# Designing a minibinder against Cmr5

The binder covers a mostly helical surface of Cmr5, a bacterial protein associated with the type III-B CRISPR RAMP module. This surface has a hydrophobic center, with basic side chains along one edge and a short loop along another. All structures and outcomes here come from computation, and none has been tested by experiment.

Target sequence: MNKIKTLNQERASFVLSKIEEVKTKGKKYQEKFKTNAKRLSSLIISNGLLPTLAFLKSSSDRKPVYDVLDEWLKNKRFCQNDALAELLNSDAVKLRLVTMEALEFANWLKRIVEVEMEK

Starting binder, 73 residues: MKFLTDLEFANQNFSDEDIEFLLAFAKEIDAKIDDDGDEDGEDKVMKKIQKAMDVIFNGDFDDDTVEKILSSD

Computed backbone of the complex, before any changes:
């Protein structure tokens, strides 16, 4: 029995757990989460991580996706505090590494949302 | 790739006040631009957020600049 998970297995497991929480919410909440979660990777690619974080955090409709990403970054110790605040003051190496991780996470989020929340 | 724009912000010392102002400004832009699912509206919000970050980074942030960013097309 393999006791060590790959980072992709951890990403997938975390995302599944969050989607199960989202499924306990109302249908409008779920539709907004789905829409924003599916766009996360393209938003980061097109605009950069920092503007994307501000965009997500600024709206109650988009805040749930911000919170999922923020919690993941804390759980994996890429950040200790609020991602937007911390990363605005980080060095270029850290910002680059966290952006790469955010993109991998966003791809898993989109993939699992498509399987679990679309019919 | 926009990640090069993020690198321009690296090694900056944003104060807590700057960050709170950025978020309040982003919320105001979002409220003024009807972006409920409209990609063109969301693109406008995102561009204004990027301009605000640039202005804060360069230290040129004042009331006239805020009004120009909010009112620009």
């Amino acid at each position: 029995m393999n006791k060590i998970k790959t980072l992709n297995q951890e990403r997938a497991s975390f995302v599944l757990s969050k989607i199960e929480e989202v499924k306990t919410k109302g249908k409008k909440y779920q539709e907004k989460f789905k829409t924003n979660a599916k766009r996360l990777s393209s938003l980061i690619i097109s605009n950069g991580l920092l503007p994307t974080l501000a965009f997500l955090k600024s709206s109650s409709d988009r805040k749930p996706v911000y919170d999922v990403l923020d919690e993941w970054l804390k759980n994996k110790r890429f950040c200790q505090n609020d991602a937007l605040a911390e990363l605005l003051n980080s060095d270029a190496v850290k910002l680059r590494l966290v952006t790469m991780e955010a993109l991998e996470f966003a791809n898993w989020l989109k993939r699992i949302v498509e399987v679990e929340m679309e019919k | 790739m926009k990640f090069l724009t993020d690198l321009e912000f690296a090694n900056q010392n944003f104060s807590d006040e700057d960050i709170e102002f950025l978020l309040a400004f982003a919320k105001e832009i979002d409220a003024k631009i009807d972006d409920d699912g409209d990609e063109d509206g969301e693109d406008k919000v995102m561009k204004k957020i990027q301009k605000a970050m640039d202005v804060i980074f360069n230290g040129d942030f004042d009331d006239d600049t805020v009004e120009k960013i909010l009112s620009s097309d």

Initially, the binder's third helix lies across target L50, P51 and F55, its first helix and following loop reach target L88–R96, and its acidic residues meet target K32, R39 and R62. Each step edits the working design, the best so far, and is compared with it. Edited residues always belong to the binder.

## Step 1: F9I

F9I is computed to be neutral. In the first helix, isoleucine touches target L50 just as phenylalanine does, suggesting that this contact needs no aromatic ring. The working design keeps F9.

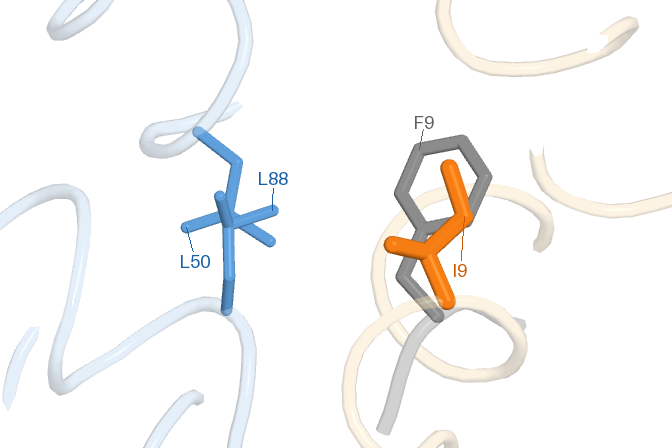
F9I beside target L50 and L88, with the old side chain gray, the new one orange and target residues blue. In every panel, a dashed line is a polar contact in that particular model; the description keeps to bonds found in a majority of the models.

## Step 2: L23V + M46Q

This pair is computed to be unfavorable and is dropped. Originally, L23 in the second helix touches target K57 and L84, while M46 in the third spans target N47, P51, T52 and F55. The variant cannot be placed reliably. Shortening one hydrophobic side chain and making another polar may weaken packing, but their effects cannot be separated.

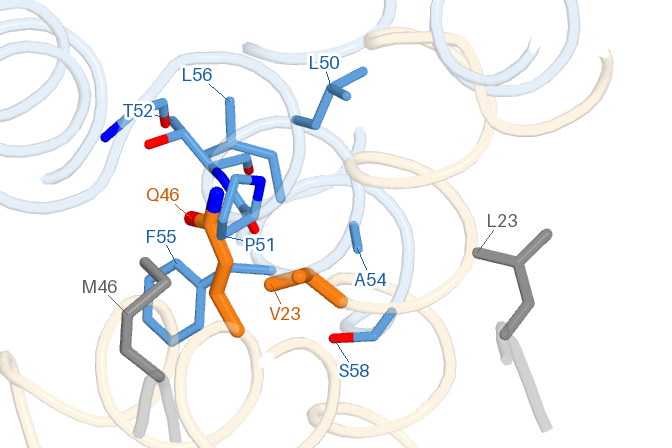
L23V + M46Q laid onto the earlier design's pose, near target P51, T52, F55 and S58.

## Step 3: F9V

The computed result for F9V is no real change. Phenylalanine touches target L50, but the valine variant's position on the target is uncertain, so this is weak evidence that a smaller side chain suffices. F9 stays.

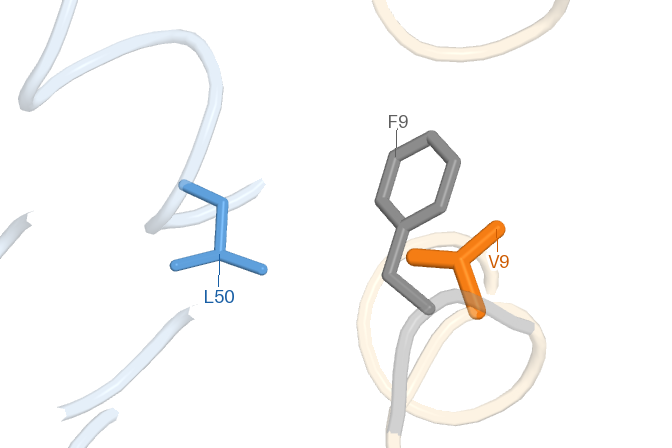
F9V beside target L50.

## Step 4: L7F + D35I

Together, these edits are computed to be neutral, and neither is kept. Position 7 shifts from target A92 and R96 to L50. Loop position 35 exchanges a salt bridge with target R62 for hydrophobic contact with F55. The new contacts may simply offset those lost.

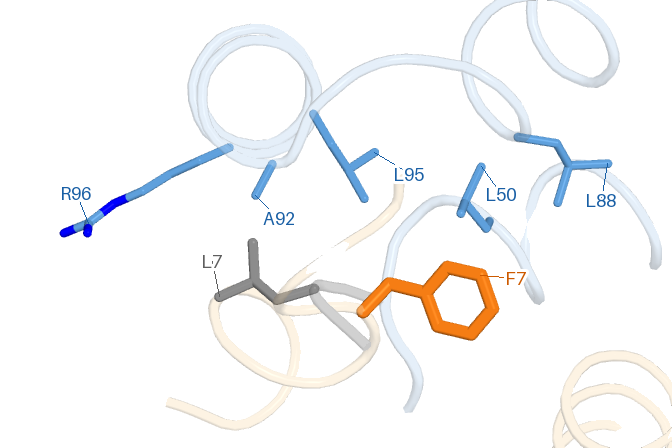
L7F among target L50, A92, L95 and R96.

## Step 5: D30S

D30S is computed to be favorable and enters the working design. The second-helix aspartate forms a salt bridge with target R62; serine instead hydrogen-bonds to R62 and touches target F55. Binder D34 takes up a salt bridge with R62, and binder L22 meets target A54. A small, uncharged hydroxyl plausibly suits this boundary between aromatic and charged surface.

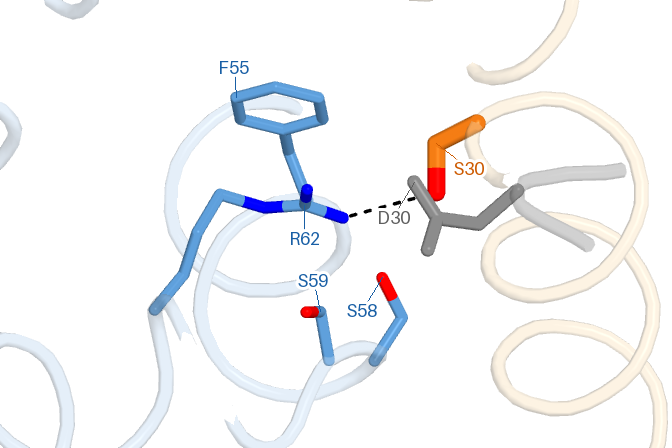
D30S near target F55, S58 and R62.

## Step 6: K47R

K47R proves neutral in the computation and is left behind. Neither basic side chain at this third-helix position contacts the target consistently, although binder I33 gains contact with target F55.

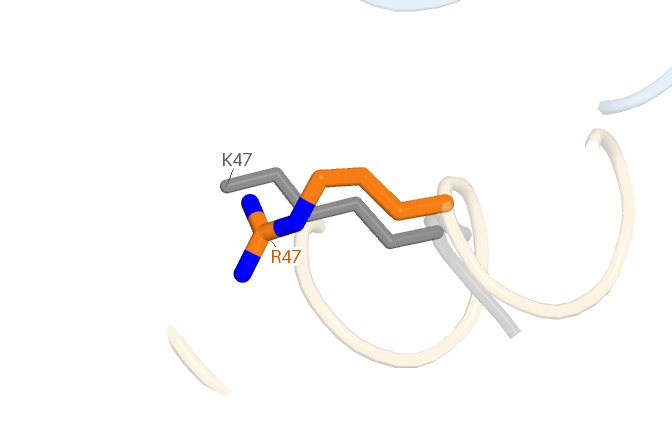
K47R, with no target residue close enough to draw.

## Step 7: E28L + D54L

The combination is computed to be unfavorable, so it is discarded. Neither position, in the second and third helices respectively, engages the target before or after. Binder D34 loses its salt bridge with target R62, while other contacts appear. Replacing charges with leucines away from the interface may be costly, but the contacts give no clear explanation.

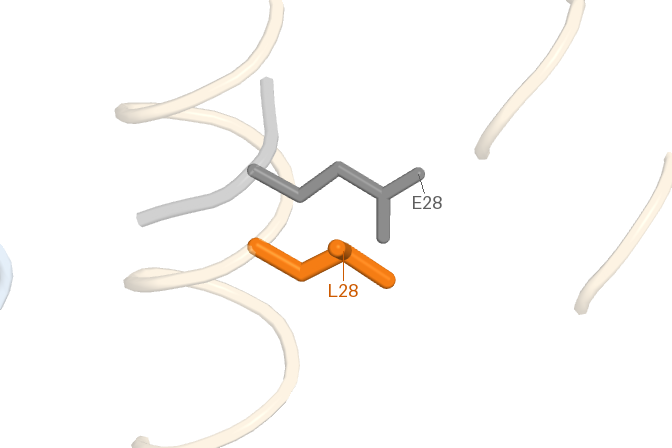
E28L, with no target residue close enough to draw.

## Step 8: K2A + D6N

These first-helix edits are computed to make little difference and are not adopted. In the working design, neither K2 nor D6 holds a lasting contact. A2 makes none either, while N6 hydrogen-bonds to the backbone of target L50 and touches P51. Added contacts do not guarantee a better prediction.

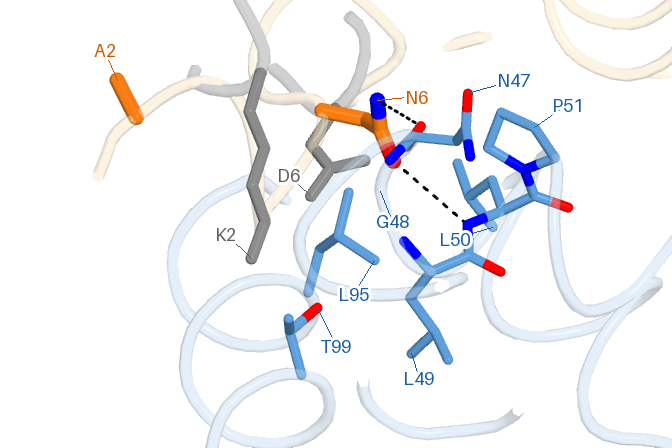
K2A + D6N near target G48, L49, L50 and P51.

## Step 9: V45W

V45W is computed to be unfavorable, and valine stays. In the third helix, V45 rests against target F55; with tryptophan, no dependable arrangement of the complex emerges. The large indole probably does not fit here.

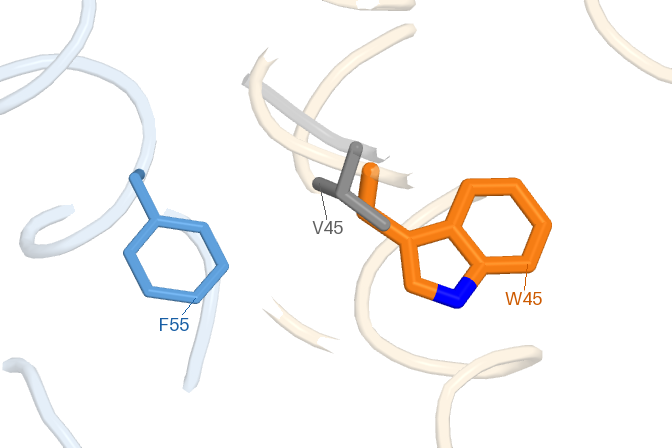
V45W beside target F55.

## Step 10: E42D

For E42D, the computed outcome is neutral. The shorter acid in the third helix retains the salt bridge with target R39 and contact with F55, and adds a salt bridge with R62. Meanwhile, binder L22 and L23 lose contact with target A54 and L84, respectively. E42 remains.

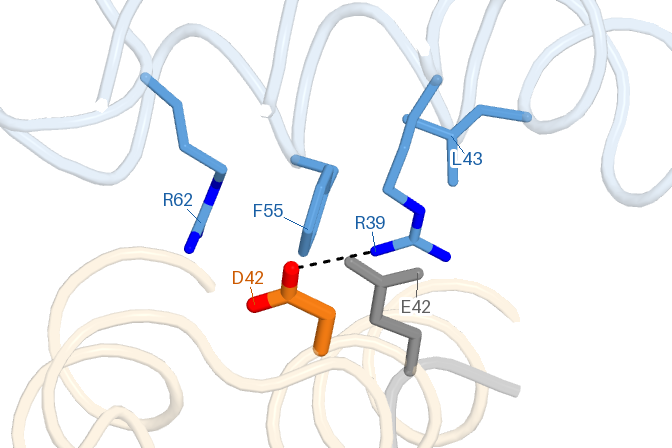
E42D near target R39, F55 and R62.

## Step 11: F14W + D38S

This pair of loop edits is computed to be favorable, and both carry forward. Like phenylalanine, W14 lies against target L88 and makes a backbone hydrogen bond with N89. Position 38 stays out of contact. Elsewhere, binder S30 and Q50 gain hydrogen bonds to target S58 and N47, respectively, while some packing is lost. The larger ring may cover L88 better, but neither edit is tested alone.

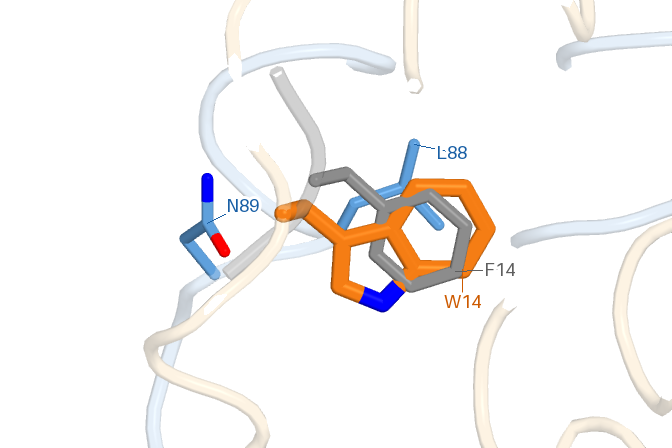
F14W beside target L88 and N89.

## Step 12: D6N + F57A

Computed to be favorable, D6N + F57A joins the working design. Where D6 has no consistent partner, N6 touches target G48 and L95 and hydrogen-bonds to the backbone of L49 and L50. An uncharged amide may suit this largely nonpolar site. Position 57, in the third helix, engages the target in neither form. Since D6N with K2A is neutral in step 8, asparagine alone cannot be credited.

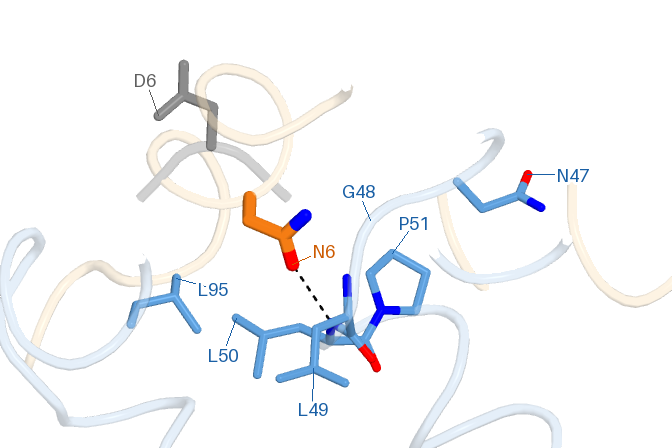
D6N near target G48, L49, L50 and L95.

## Step 13: E42D

On this newer background, E42D is again computed to be neutral and is not retained. Both acids form a salt bridge with target R39 and touch F55, suggesting that either length serves.

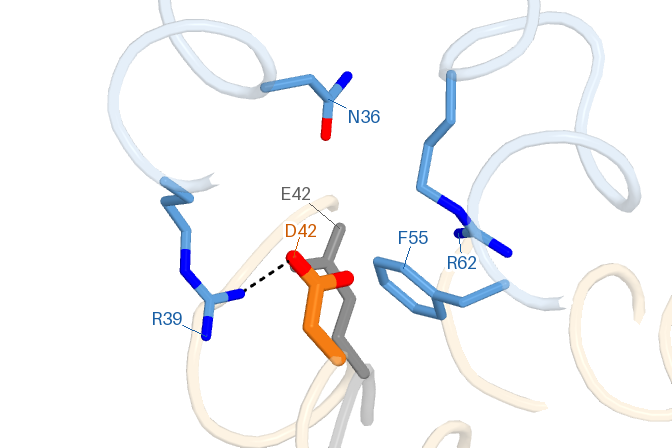
E42D near target N36, R39, F55 and R62.

## Step 14: L22V + K27N

These second-helix edits are computed to be strongly unfavorable and are rejected. Position 22 only grazes target A54 in either form. N27 keeps lysine's contact with target S58 and adds a hydrogen bond to its backbone, but binder S30 loses its bond to S58 and binder I49 leaves target A54. Valine and asparagine both favor helices less than the residues they replace, which may matter; the contacts hardly explain so large a drop.

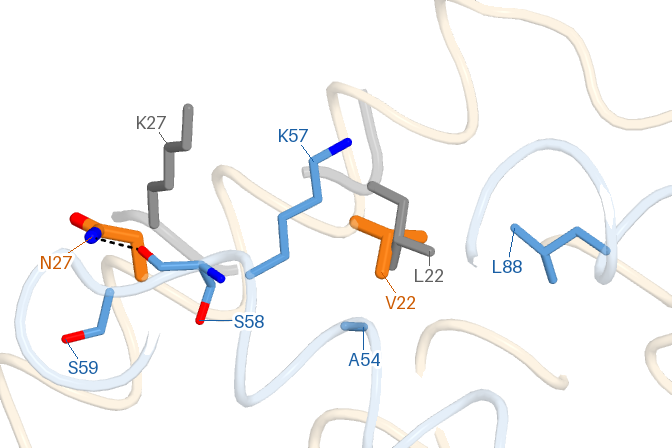
L22V + K27N near target A54, K57 and S58.

## Step 15: F21K + G41A + E42D

The trio is computed to be favorable, and all three are kept. Positions 21 and 41, in the second and third helices, remain out of contact. D42 preserves the salt bridge with target R39 and contact with F55, and also rests against R39. Binder N11 gains backbone hydrogen bonds with target L88 and S90. Because E42D alone is neutral, the benefit may involve a more polar surface at 21 or helix stabilization by alanine at 41.

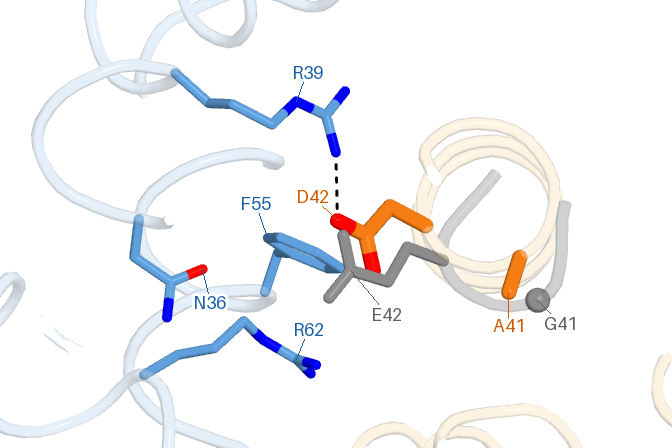
G41A + E42D near target R39, F55 and R62.

## Step 16: Q50I + V66G

Q50I + V66G is computed to be favorable and is adopted. In the third helix, isoleucine gives up glutamine's hydrogen bonds to target N47 but lies against N47 and P51. Position 66, in the fourth helix, has no target partner either way. Hydrophobic packing may suit this site better than hydrogen bonding, though the edits are not separated.

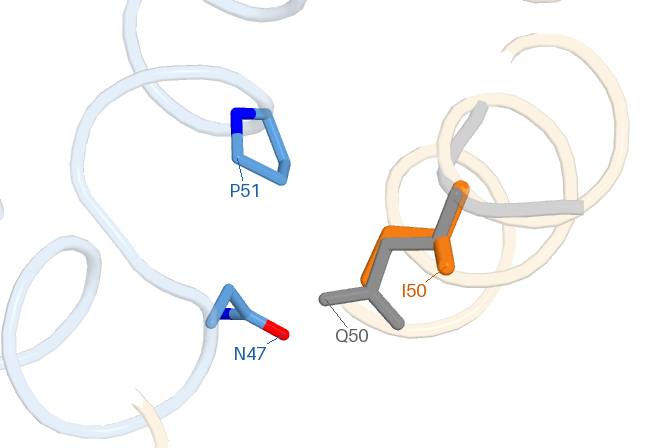
Q50I beside target N47 and P51.

## The final design

The best design overall comes from step 16. It is computed to be far more favorable than the start, with a confidently predicted interface, and carries D6N + F14W + F21K + D30S + D38S + G41A + E42D + Q50I + F57A + V66G.

Final sequence: MKFLTNLEFANQNWSDEDIEKLLAFAKEISAKIDDDGSEDADDKVMKKIIKAMDVIANGDFDDDTGEKILSSD

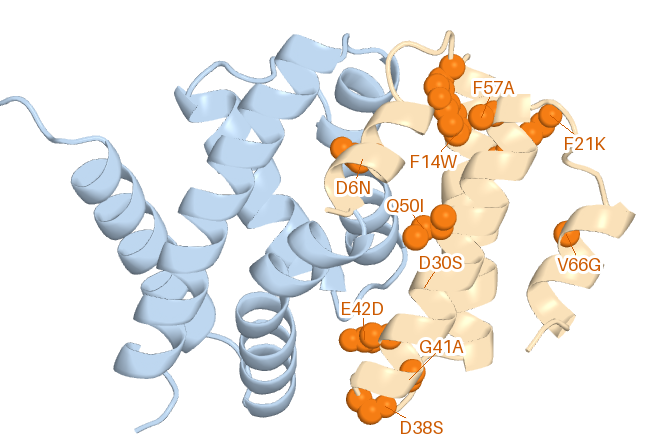
The final complex, with the target pale blue, the binder pale orange and side chains that differ from the start as orange spheres.

## What Cmr5 wants from a binder

The predictions favor a hydrophobic third-helix face, with binder V45, M46, I49, I50 and M53 covering target N47 and the L50–F55 stretch. Binder W14 and I19 supply hydrophobic cover for target L88, while binder N6 and N11 hydrogen-bond to the target's backbone.

At the basic edge, the predictions favor serine over aspartate at binder position 30, beside target F55, S58 and R62; this is the only gain isolated to one edit. Either acid at binder position 42 pairs with target R39.

They disfavor tryptophan at binder position 45 and the pairs L23V + M46Q, E28L + D54L and especially L22V + K27N. The cautious choice is therefore to preserve the central hydrophobic side chains, keep the second helix rich in helix-forming residues, and avoid swapping charges for leucines away from the interface.